# Residue replacements in a minibinder against an HTH crp-type domain-containing protein

The target is an HTH crp-type domain-containing protein from unclassified Chloroflexota.

Target sequence: MVLAVIRRLGERVLYNIGLVEDLSLRNVEARLTRTLLRHAERCGKRLFVPRRPWTTFDELAVRLGTVRDVLSRALLALEEEGLLRVERRAIIILDPAGLAARGDSPPAR

Starting binder: QLERLLRAERALSREADRLMERLLESGADDDDAHLAFLRLERRARARMRRGGESSRSVALFSLAARSIFPSFMRRFRRRRRQ

Here is the predicted structure of the unmutated complex.
């Protein structure tokens, strides 16, 4: 009985950790996309956000009310969807409309 | 089940060591290393899912990777200074 209860609680903890991380990531994604689009610059056909000198991940995370780990995971998620690409000197915006649509999504309840 | 998880963790550690060498050789900064490890972890999770691992096993692997990550970053920063 005790062992079964411990297993069940462990399963619920792992599930809840995953759910909290997902909700937190979506909230950061929305704030991140709005911030990236606000600071985007155009050079010819390229739309991009310069990474330096004013944008380290730590600095950007503070501006978004989060920590670097959450920000980095949000960037990676957006990159996997083909909305942006993180390069050494800039974040390249590949799909501005798709990125904007992500920024309009409210947090799930 | 435990043995498969431990093998996945050891594989991640070996891949992380190789990644660190590449990052140091390329002159990557702290943020580049941070993203590179997260990309590696995500690929490892995808391999586990394709191999039929349960959602629970993938979640446990993710927790283990989160414990490896701070050590990886400390070692990267230390070695970059050298």
């Amino acid at each position: 009985m005790v062992l079964a209860v411990i297993r069940r609680l462990g399963e619920r903890v792992l599930y809840n950790i995953g759910l909290v991380e997902d909700l937190s990531l979506r909230n950061v994604e929305a704030r991140l996309t709005r911030t990236l689009l606000r600071h985007a610059e155009r050079c010819g056909k390229r739309l991009f956000v310069p990474r330096r000198p004013w944008t380290t991940f730590d600095e950007l995370a503070v501006r978004l009310g989060t920590v670097r780990d959450v920000l980095s995971r949000a960037l990676l998620a957006l990159e996997e969807e083909g909305l942006l690409r993180v390069e050494r000197r800039a974040i390249i915006i590949l799909d501005p409309a798709g990125l904007a649509a992500r920024g309009d999504s409210p947090p799930a309840r | 089940q435990l043995e498969r998880l431990l093998r996945a963790e050891r594989a991640l550690s070996r891949e992380a060591d190789r990644l660190m060498e590449r990052l140091l050789e390329s002159g990557a900064d702290d943020d580049d290393a941070h993203l590179a490890f997260l990309r590696l972890e995500r690929r490892a999770r995808a391999r586990m899912r394709r191999g039929g691992e349960s959602s629970r096993s993938v979640a446990l692997f993710s927790l283990a990777a989160r414990s490896i990550f701070p050590s990886f970053m400390r070692r990267f920063r230390r070695r970059r200074r050298q």

Nothing here is measured in a lab: every structure and every outcome is a computer prediction.

## H34Q

His34, in the binder's second helix, rests against target Arg68 and Asp69 and hydrogen-bonds to Ser72. Should the binder carry H34Q, its affinity is predicted to fall, so the starting binder remains the parent.

Gln34 hydrogen-bonds to Arg68, backbone included, and to Ser72. However, the Asp69 contact goes and binder Leu35 comes away from Ser72, which may outweigh the new bonds.

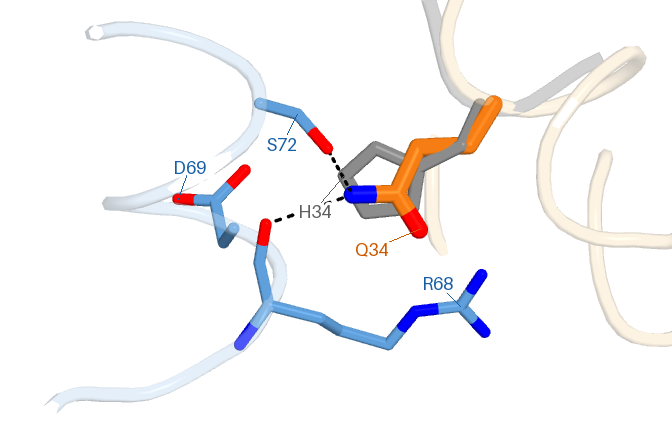
H34Q beside Arg68, Asp69 and Ser72, with the old side chain gray, the new one orange and target residues blue. Each close-up shows one of several predicted models, with close polar atoms joined by dashes; only those that persist from model to model count as bonds in the text.

## L35M+R45K

Further along helix 2, Leu35 packs against target Phe57, Ser72 and Val86, while Arg45 lies near the like charge of target Arg73. Variant L35M+R45K is predicted to be affinity-enhancing and becomes the parent.

Met35 keeps leucine's partners and also reaches Leu75 and Leu76, while Lys45 has no lasting contact. A flexible side chain filling a hydrophobic patch could help, as could reduced repulsion, but this design cannot separate the two.

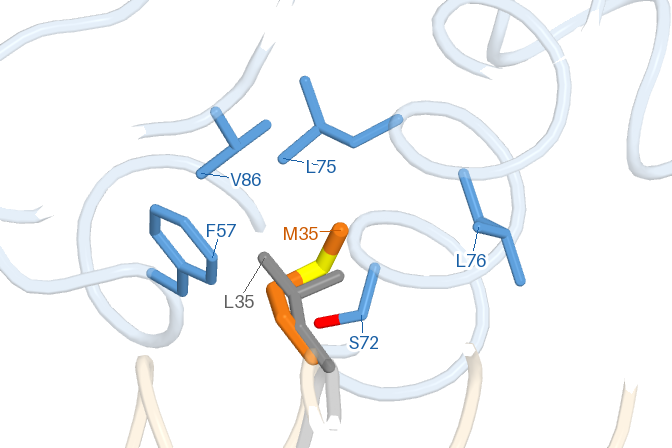
L35M among target Phe57, Ser72, Leu75, Leu76 and Val86.

## R39I

Binder Arg39, also in helix 2, forms a salt bridge with target Glu79 and hydrogen-bonds to the backbone of Val86. In predicted binding, the R39I variant badly underperforms the parent and is dropped.

No reliable bound arrangement emerges. Isoleucine has neither a charge nor a side-chain hydrogen-bond donor, so it presumably forfeits both links.

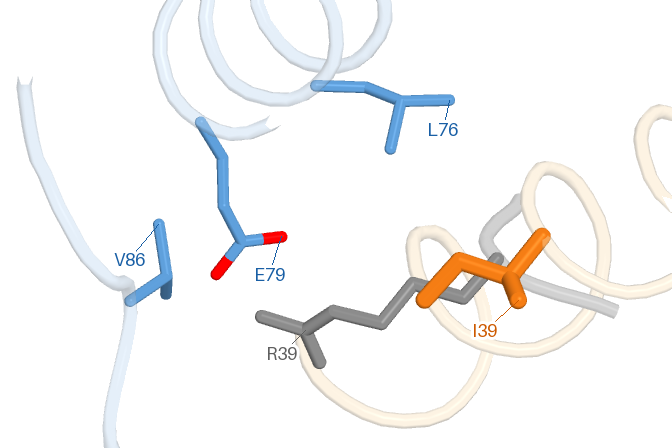
R39I near target Leu76, Glu79 and Val86.

## L38E+R39E

Binder Leu38 lies against target Ser72 and Arg73, next to Arg39 with its links to Glu79 and Val86. Of the parent and L38E+R39E, the better predicted binder is the parent, by far.

The variant cannot be placed with confidence. An acid at 39 would probably repel Glu79, and since losing Arg39 is already costly alone, this says little about Glu38.

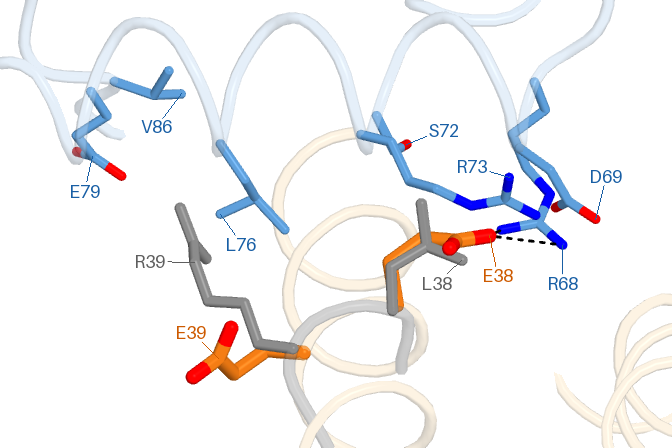
L38E+R39E with target Ser72, Arg73, Leu76, Glu79 and Val86.

## D32Q+L38Y

Asp32, early in binder helix 2, forms salt bridges with the target's loop residues Arg51 and Arg88, and Leu38 touches Ser72 and Arg73. As far as predicted binding goes, D32Q+L38Y is strongly detrimental, and the parent stays.

Gln32 merely leans on Arg88. Tyr38 adds a hydrogen bond to Asp69, but binder Arg39 loses its bond to Val86. The missing salt bridges or the bulkier ring could be responsible.

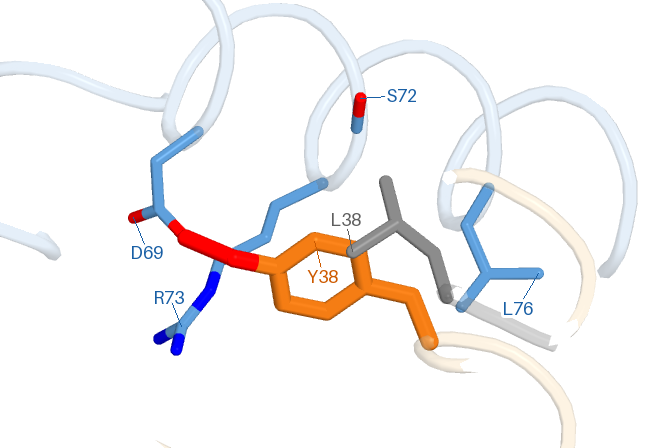
L38Y beside target Asp69, Ser72, Arg73 and Leu76.

## D31A+E41Q

In helix 2, binder Asp31 packs against target Phe57, hydrogen-bonds to its backbone and pairs with Arg68. Binder Glu41 pairs with Arg73. With D31A+E41Q, affinity is expected to fall sharply, so neither replacement is kept.

The predicted complex is too uncertain to read. Two negative charges facing arginines disappear together, and alanine cannot accept the backbone hydrogen bond, so there are several plausible causes.

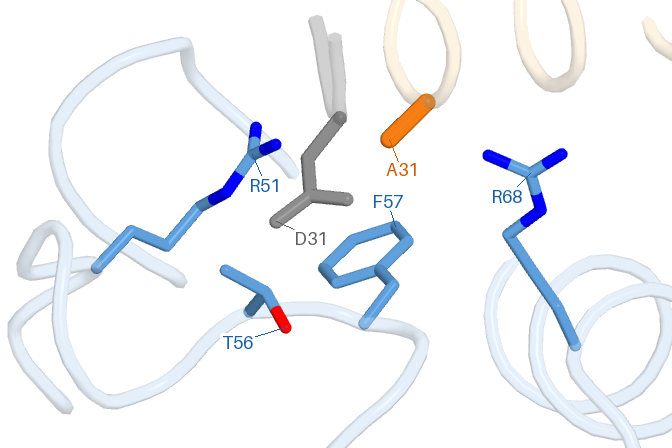
D31A near target Arg51, Thr56, Phe57 and Arg68.

## R39K+R66N

Binder Arg39 holds target Glu79 and Val86. Arg66, in binder helix 3, pairs with Glu21 but sits close to the positive Arg73. The prediction classes R39K+R66N as strongly affinity-lowering, and it is discarded.

Lys39 keeps the Glu79 salt bridge and touches Leu76, but misses the Val86 backbone. Asn66 trades Glu21 for a hydrogen bond to Arg73, and helix 3 loses links to target Glu11 and Leu14. Either replacement may be at fault.

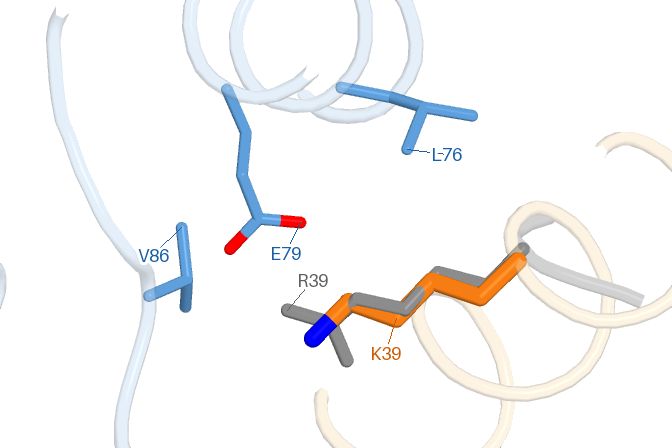
R39K with target Leu76, Glu79 and Val86.

## R56N

Arg56, in binder helix 3, packs against target Glu11 and forms a salt bridge with it. The R56N variant's modelled binding parallels the parent's, and the parent is retained.

Asn56 still touches Glu11, without the charge pairing. That salt bridge apparently contributes little, as is common for exposed ion pairs.

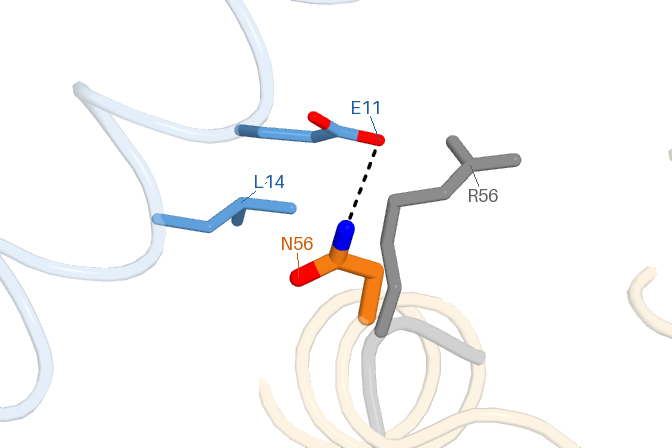
R56N beside target Glu11 and Leu14.

## H34Q with Met35 and Lys45 present

In the current parent, His34 packs against target Arg68, Asp69 and Ser72 but has no hydrogen bond to them. Of the parent and its H34Q variant, the better predicted binder is the variant, which becomes the new parent.

Gln34 again hydrogen-bonds to Arg68, its backbone and Ser72. This time histidine has no hydrogen bond to give up, and binder residue 35, now methionine, keeps its Ser72 contact. That may explain why the same replacement gives the opposite result here.

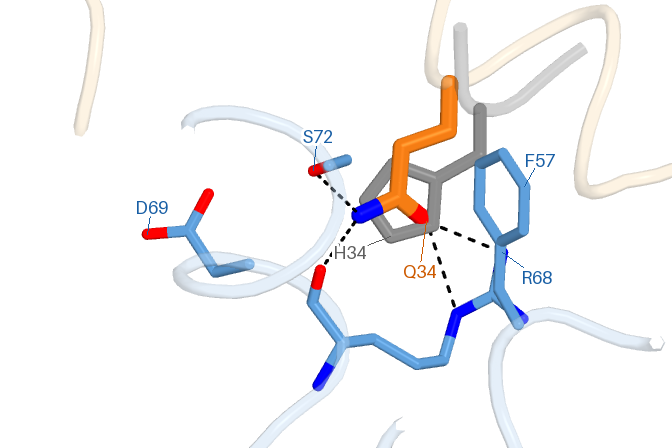
H34Q with target Phe57, Arg68, Asp69 and Ser72.

## S26D+R39F

Ser26, in binder helix 1, hydrogen-bonds to target Arg88, while Arg39 links Glu79 and Val86. For computed binding, S26D+R39F is highly detrimental and is not carried forward.

There is no trustworthy complex to inspect. Phenylalanine cannot make arginine's polar bonds, which could account for the whole loss, leaving the effect of Asp26 unknown.

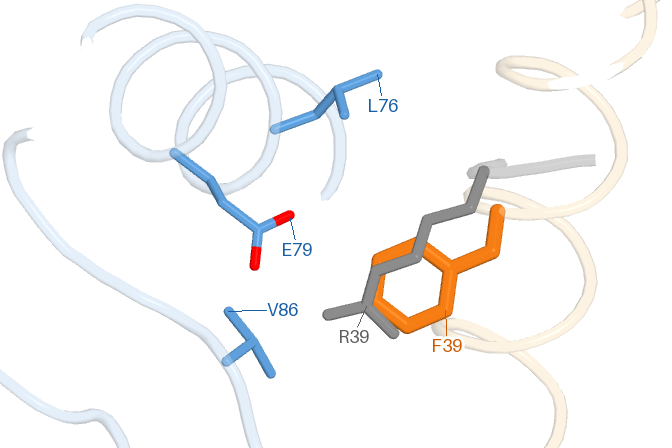
R39F near target Leu76, Glu79 and Val86.

## A28D+D29W

In the loop before binder helix 2, Ala28 grazes target Arg88 and Asp29 pairs with Arg51. Should the binder carry A28D+D29W, its predicted affinity drops steeply, so the parent stands.

Asp28 finds no stable partner, and Trp29 exchanges the salt bridge for a backbone hydrogen bond to Arg68. Binder Ser26 also loses its bonds to Arg88, suggesting that the pair disturbs how this loop sits.

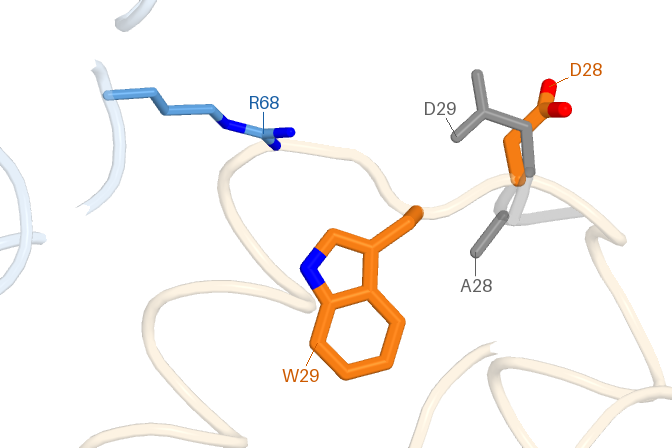
A28D+D29W near target Arg68, with the old binder overlaid on the new pose.

## D31F+R39D

Binder Asp31 now pairs with both Arg51 and Arg68 of the target and bonds to the Phe57 backbone. Arg39 still holds Glu79 and Val86. Variant D31F+R39D is predicted to be severely affinity-lowering and is set aside.

No convincing binding mode appears. A nonpolar ring between two arginines and an acid facing Glu79 both look unfavorable, though their shares are unknown.

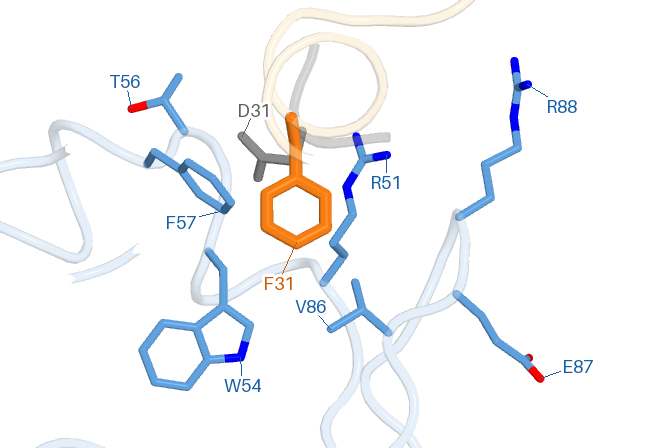
D31F among target residues including Arg51, Phe57, Val86 and Arg88.

## A59R

Ala59, in binder helix 3, has no persistent contact with the target. Predicted binding of A59R roughly matches that of the parent, which is kept.

Arg59 makes no steady contact either, so the extra length and charge probably have nothing to act on.

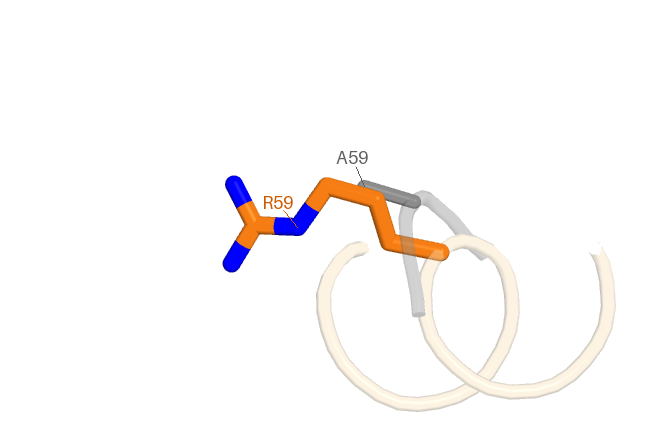
A59R, with no target residue close enough to draw.

## R42S

Arg42, in binder helix 2, packs against target Leu76 and Glu80 and forms a salt bridge with Glu80. Between the parent and R42S, the prediction favors the variant, which takes over as parent.

Ser42 makes just a hydrogen bond to Glu80, so the contacts do not explain the gain. Possibly a small polar residue fits here without the cost of immobilizing a long side chain.

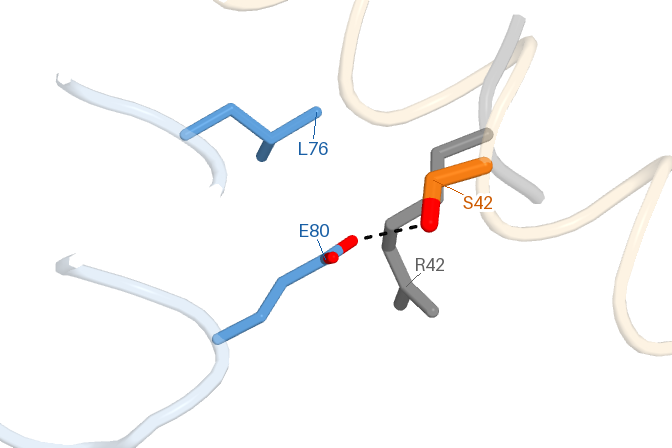
R42S beside target Leu76 and Glu80.

## M35E+S67Y

Binder Met35 sits among target Phe57, Ser72, Leu75, Leu76 and Val86, whereas Ser67 in helix 3 has no regular partner. As far as modelled binding goes, M35E+S67Y is very detrimental, and the parent is unchanged.

The variant has no dependable placement. Burying a carboxylate in a hydrophobic patch is the likelier cause, although Tyr67 is not tested alone.

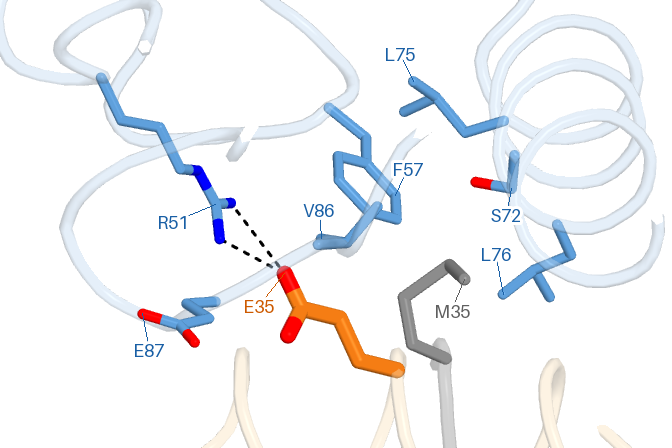
M35E among target residues including Phe57, Leu75, Leu76 and Val86.

## D32H+R39K

Binder Asp32 bridges target Arg51 and Arg88, and Arg39 bridges Glu79 and Val86. With D32H+R39K, affinity is expected to fall a long way, and the design is dropped.

His32 only brushes Arg88. Lys39 again keeps Glu79 and touches Leu76 while missing the Val86 backbone. Charge alone may be insufficient at 39, but the lost Asp32 salt bridges could also explain the result.

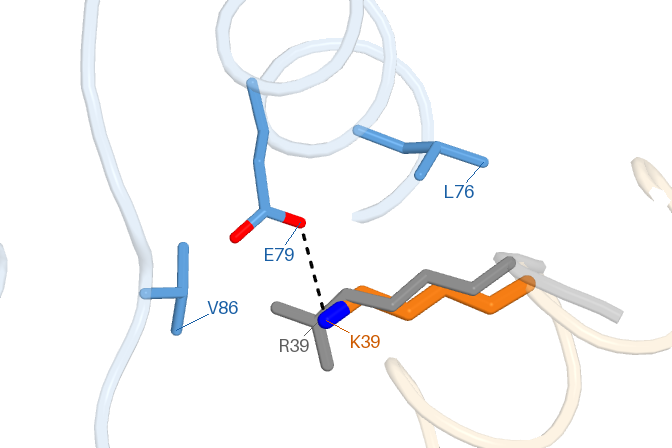
R39K near target Leu76, Glu79 and Val86.

## L5D+E41Q

Leu5, in binder helix 1, makes no steady target contact, and Glu41 pairs with target Arg73. Variant L5D+E41Q is predicted to be affinity-preserving and does not displace the parent.

Asp5 has no partner and Gln41 hardly reaches Arg73. This salt bridge seems dispensable, which points toward D31A as the main problem in D31A+E41Q, albeit on a different parent.

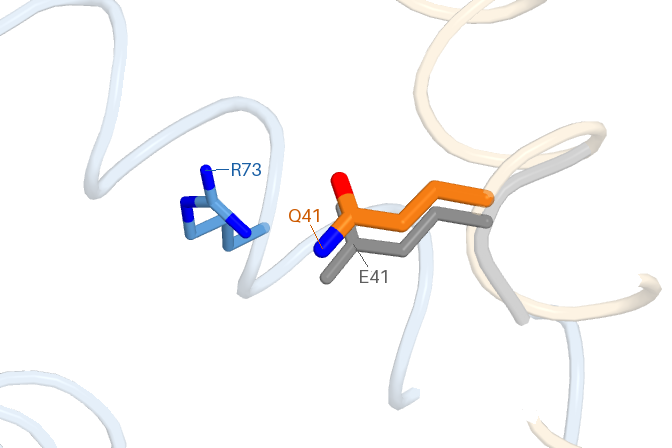
E41Q beside target Arg73.

## D31M

Binder Asp31 pairs with target Arg51 and Arg68, packs against Phe57 and bonds to its backbone. The D31M variant's computed binding falls far short of the parent's, so aspartate stays.

Met31 packs against Arg51, Phe57 and Val86 but makes none of the polar bonds, and binder Gln34 loses a hydrogen bond to Arg68. Nonpolar contact apparently cannot replace the carboxylate, consistent with the alanine and phenylalanine designs.

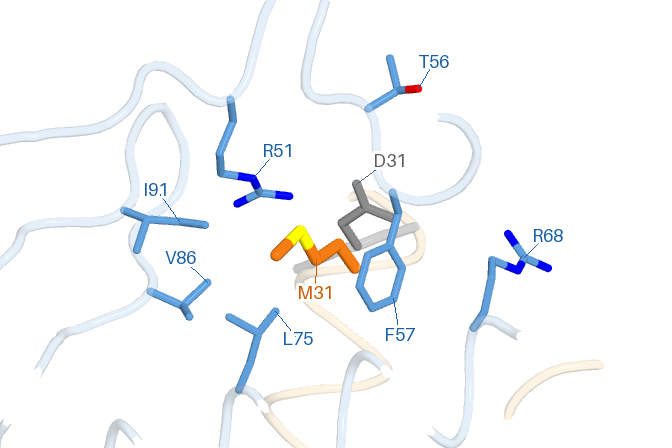
D31M among target residues including Arg51, Phe57, Arg68 and Val86.

## L6R

Leu6, in binder helix 1, has no sustained contact with the target. Of the parent and L6R, neither is predicted to bind better, and the parent is kept.

Arg6 also finds no steady partner, so this position probably lies outside the working interface.

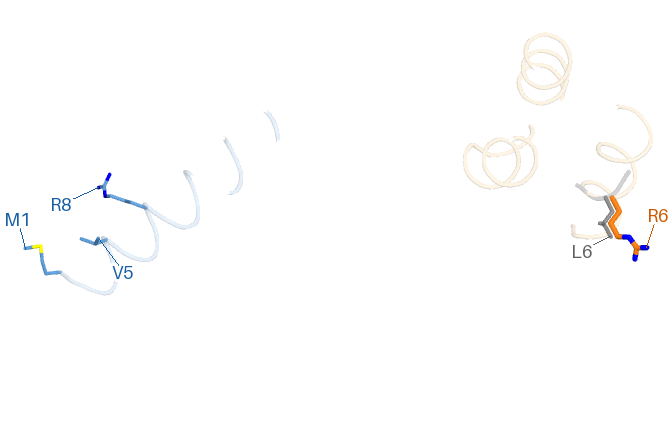
L6R near target Met1, Val5 and Arg8.

## The overall best design

The best design carries H34Q+L35M+R42S+R45K. It is predicted to bind far better than the starting binder, with a confidently modelled interface.

Final sequence: QLERLLRAERALSREADRLMERLLESGADDDDAQMAFLRLESRAKARMRRGGESSRSVALFSLAARSIFPSFMRRFRRRRRQ

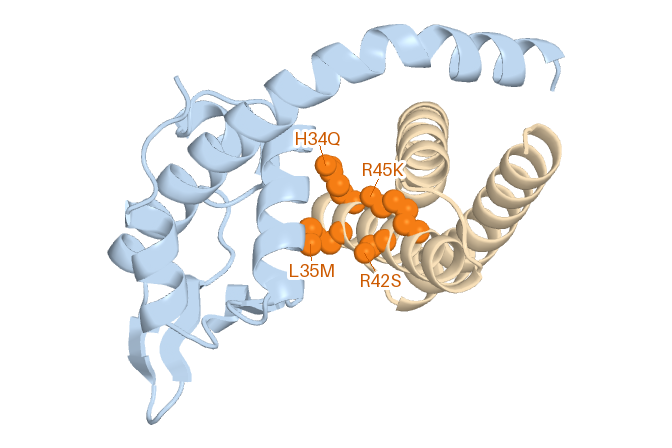
The final complex, with the target pale blue, the binder pale orange and side chains that differ from the start as orange spheres.

## What this target wants from a binder

The predictions favor an interface built on binder helix 2 and the loop before it. The clearest preferences, each backed by a single replacement, are aspartate at 31, facing target Arg51, Arg68 and the Phe57 backbone, and arginine at 39, reaching both Glu79 and the Val86 backbone. Asp29 and Asp32 also suit the target's arginines, though that evidence comes only from paired replacements.

At binder position 35, the predictions favor a flexible hydrophobic side chain for the patch around target Phe57, Leu75, Leu76 and Val86. Methionine fills that role, but shares its credit with Lys45. With both present, glutamine is preferred at 34. Serine is preferred to arginine at 42, and leucine remains the safest choice at 38. Positions 5, 6, 41, 56 and 59 tolerate the replacements tried.

The predictions argue against nonpolar residues at 31, against giving up Arg39 and, less directly, against a charge at 35 or reshaping the loop at 28 and 29. They also suggest judging each salt bridge separately, since those from 41, 42 and 56 can go at no predicted cost.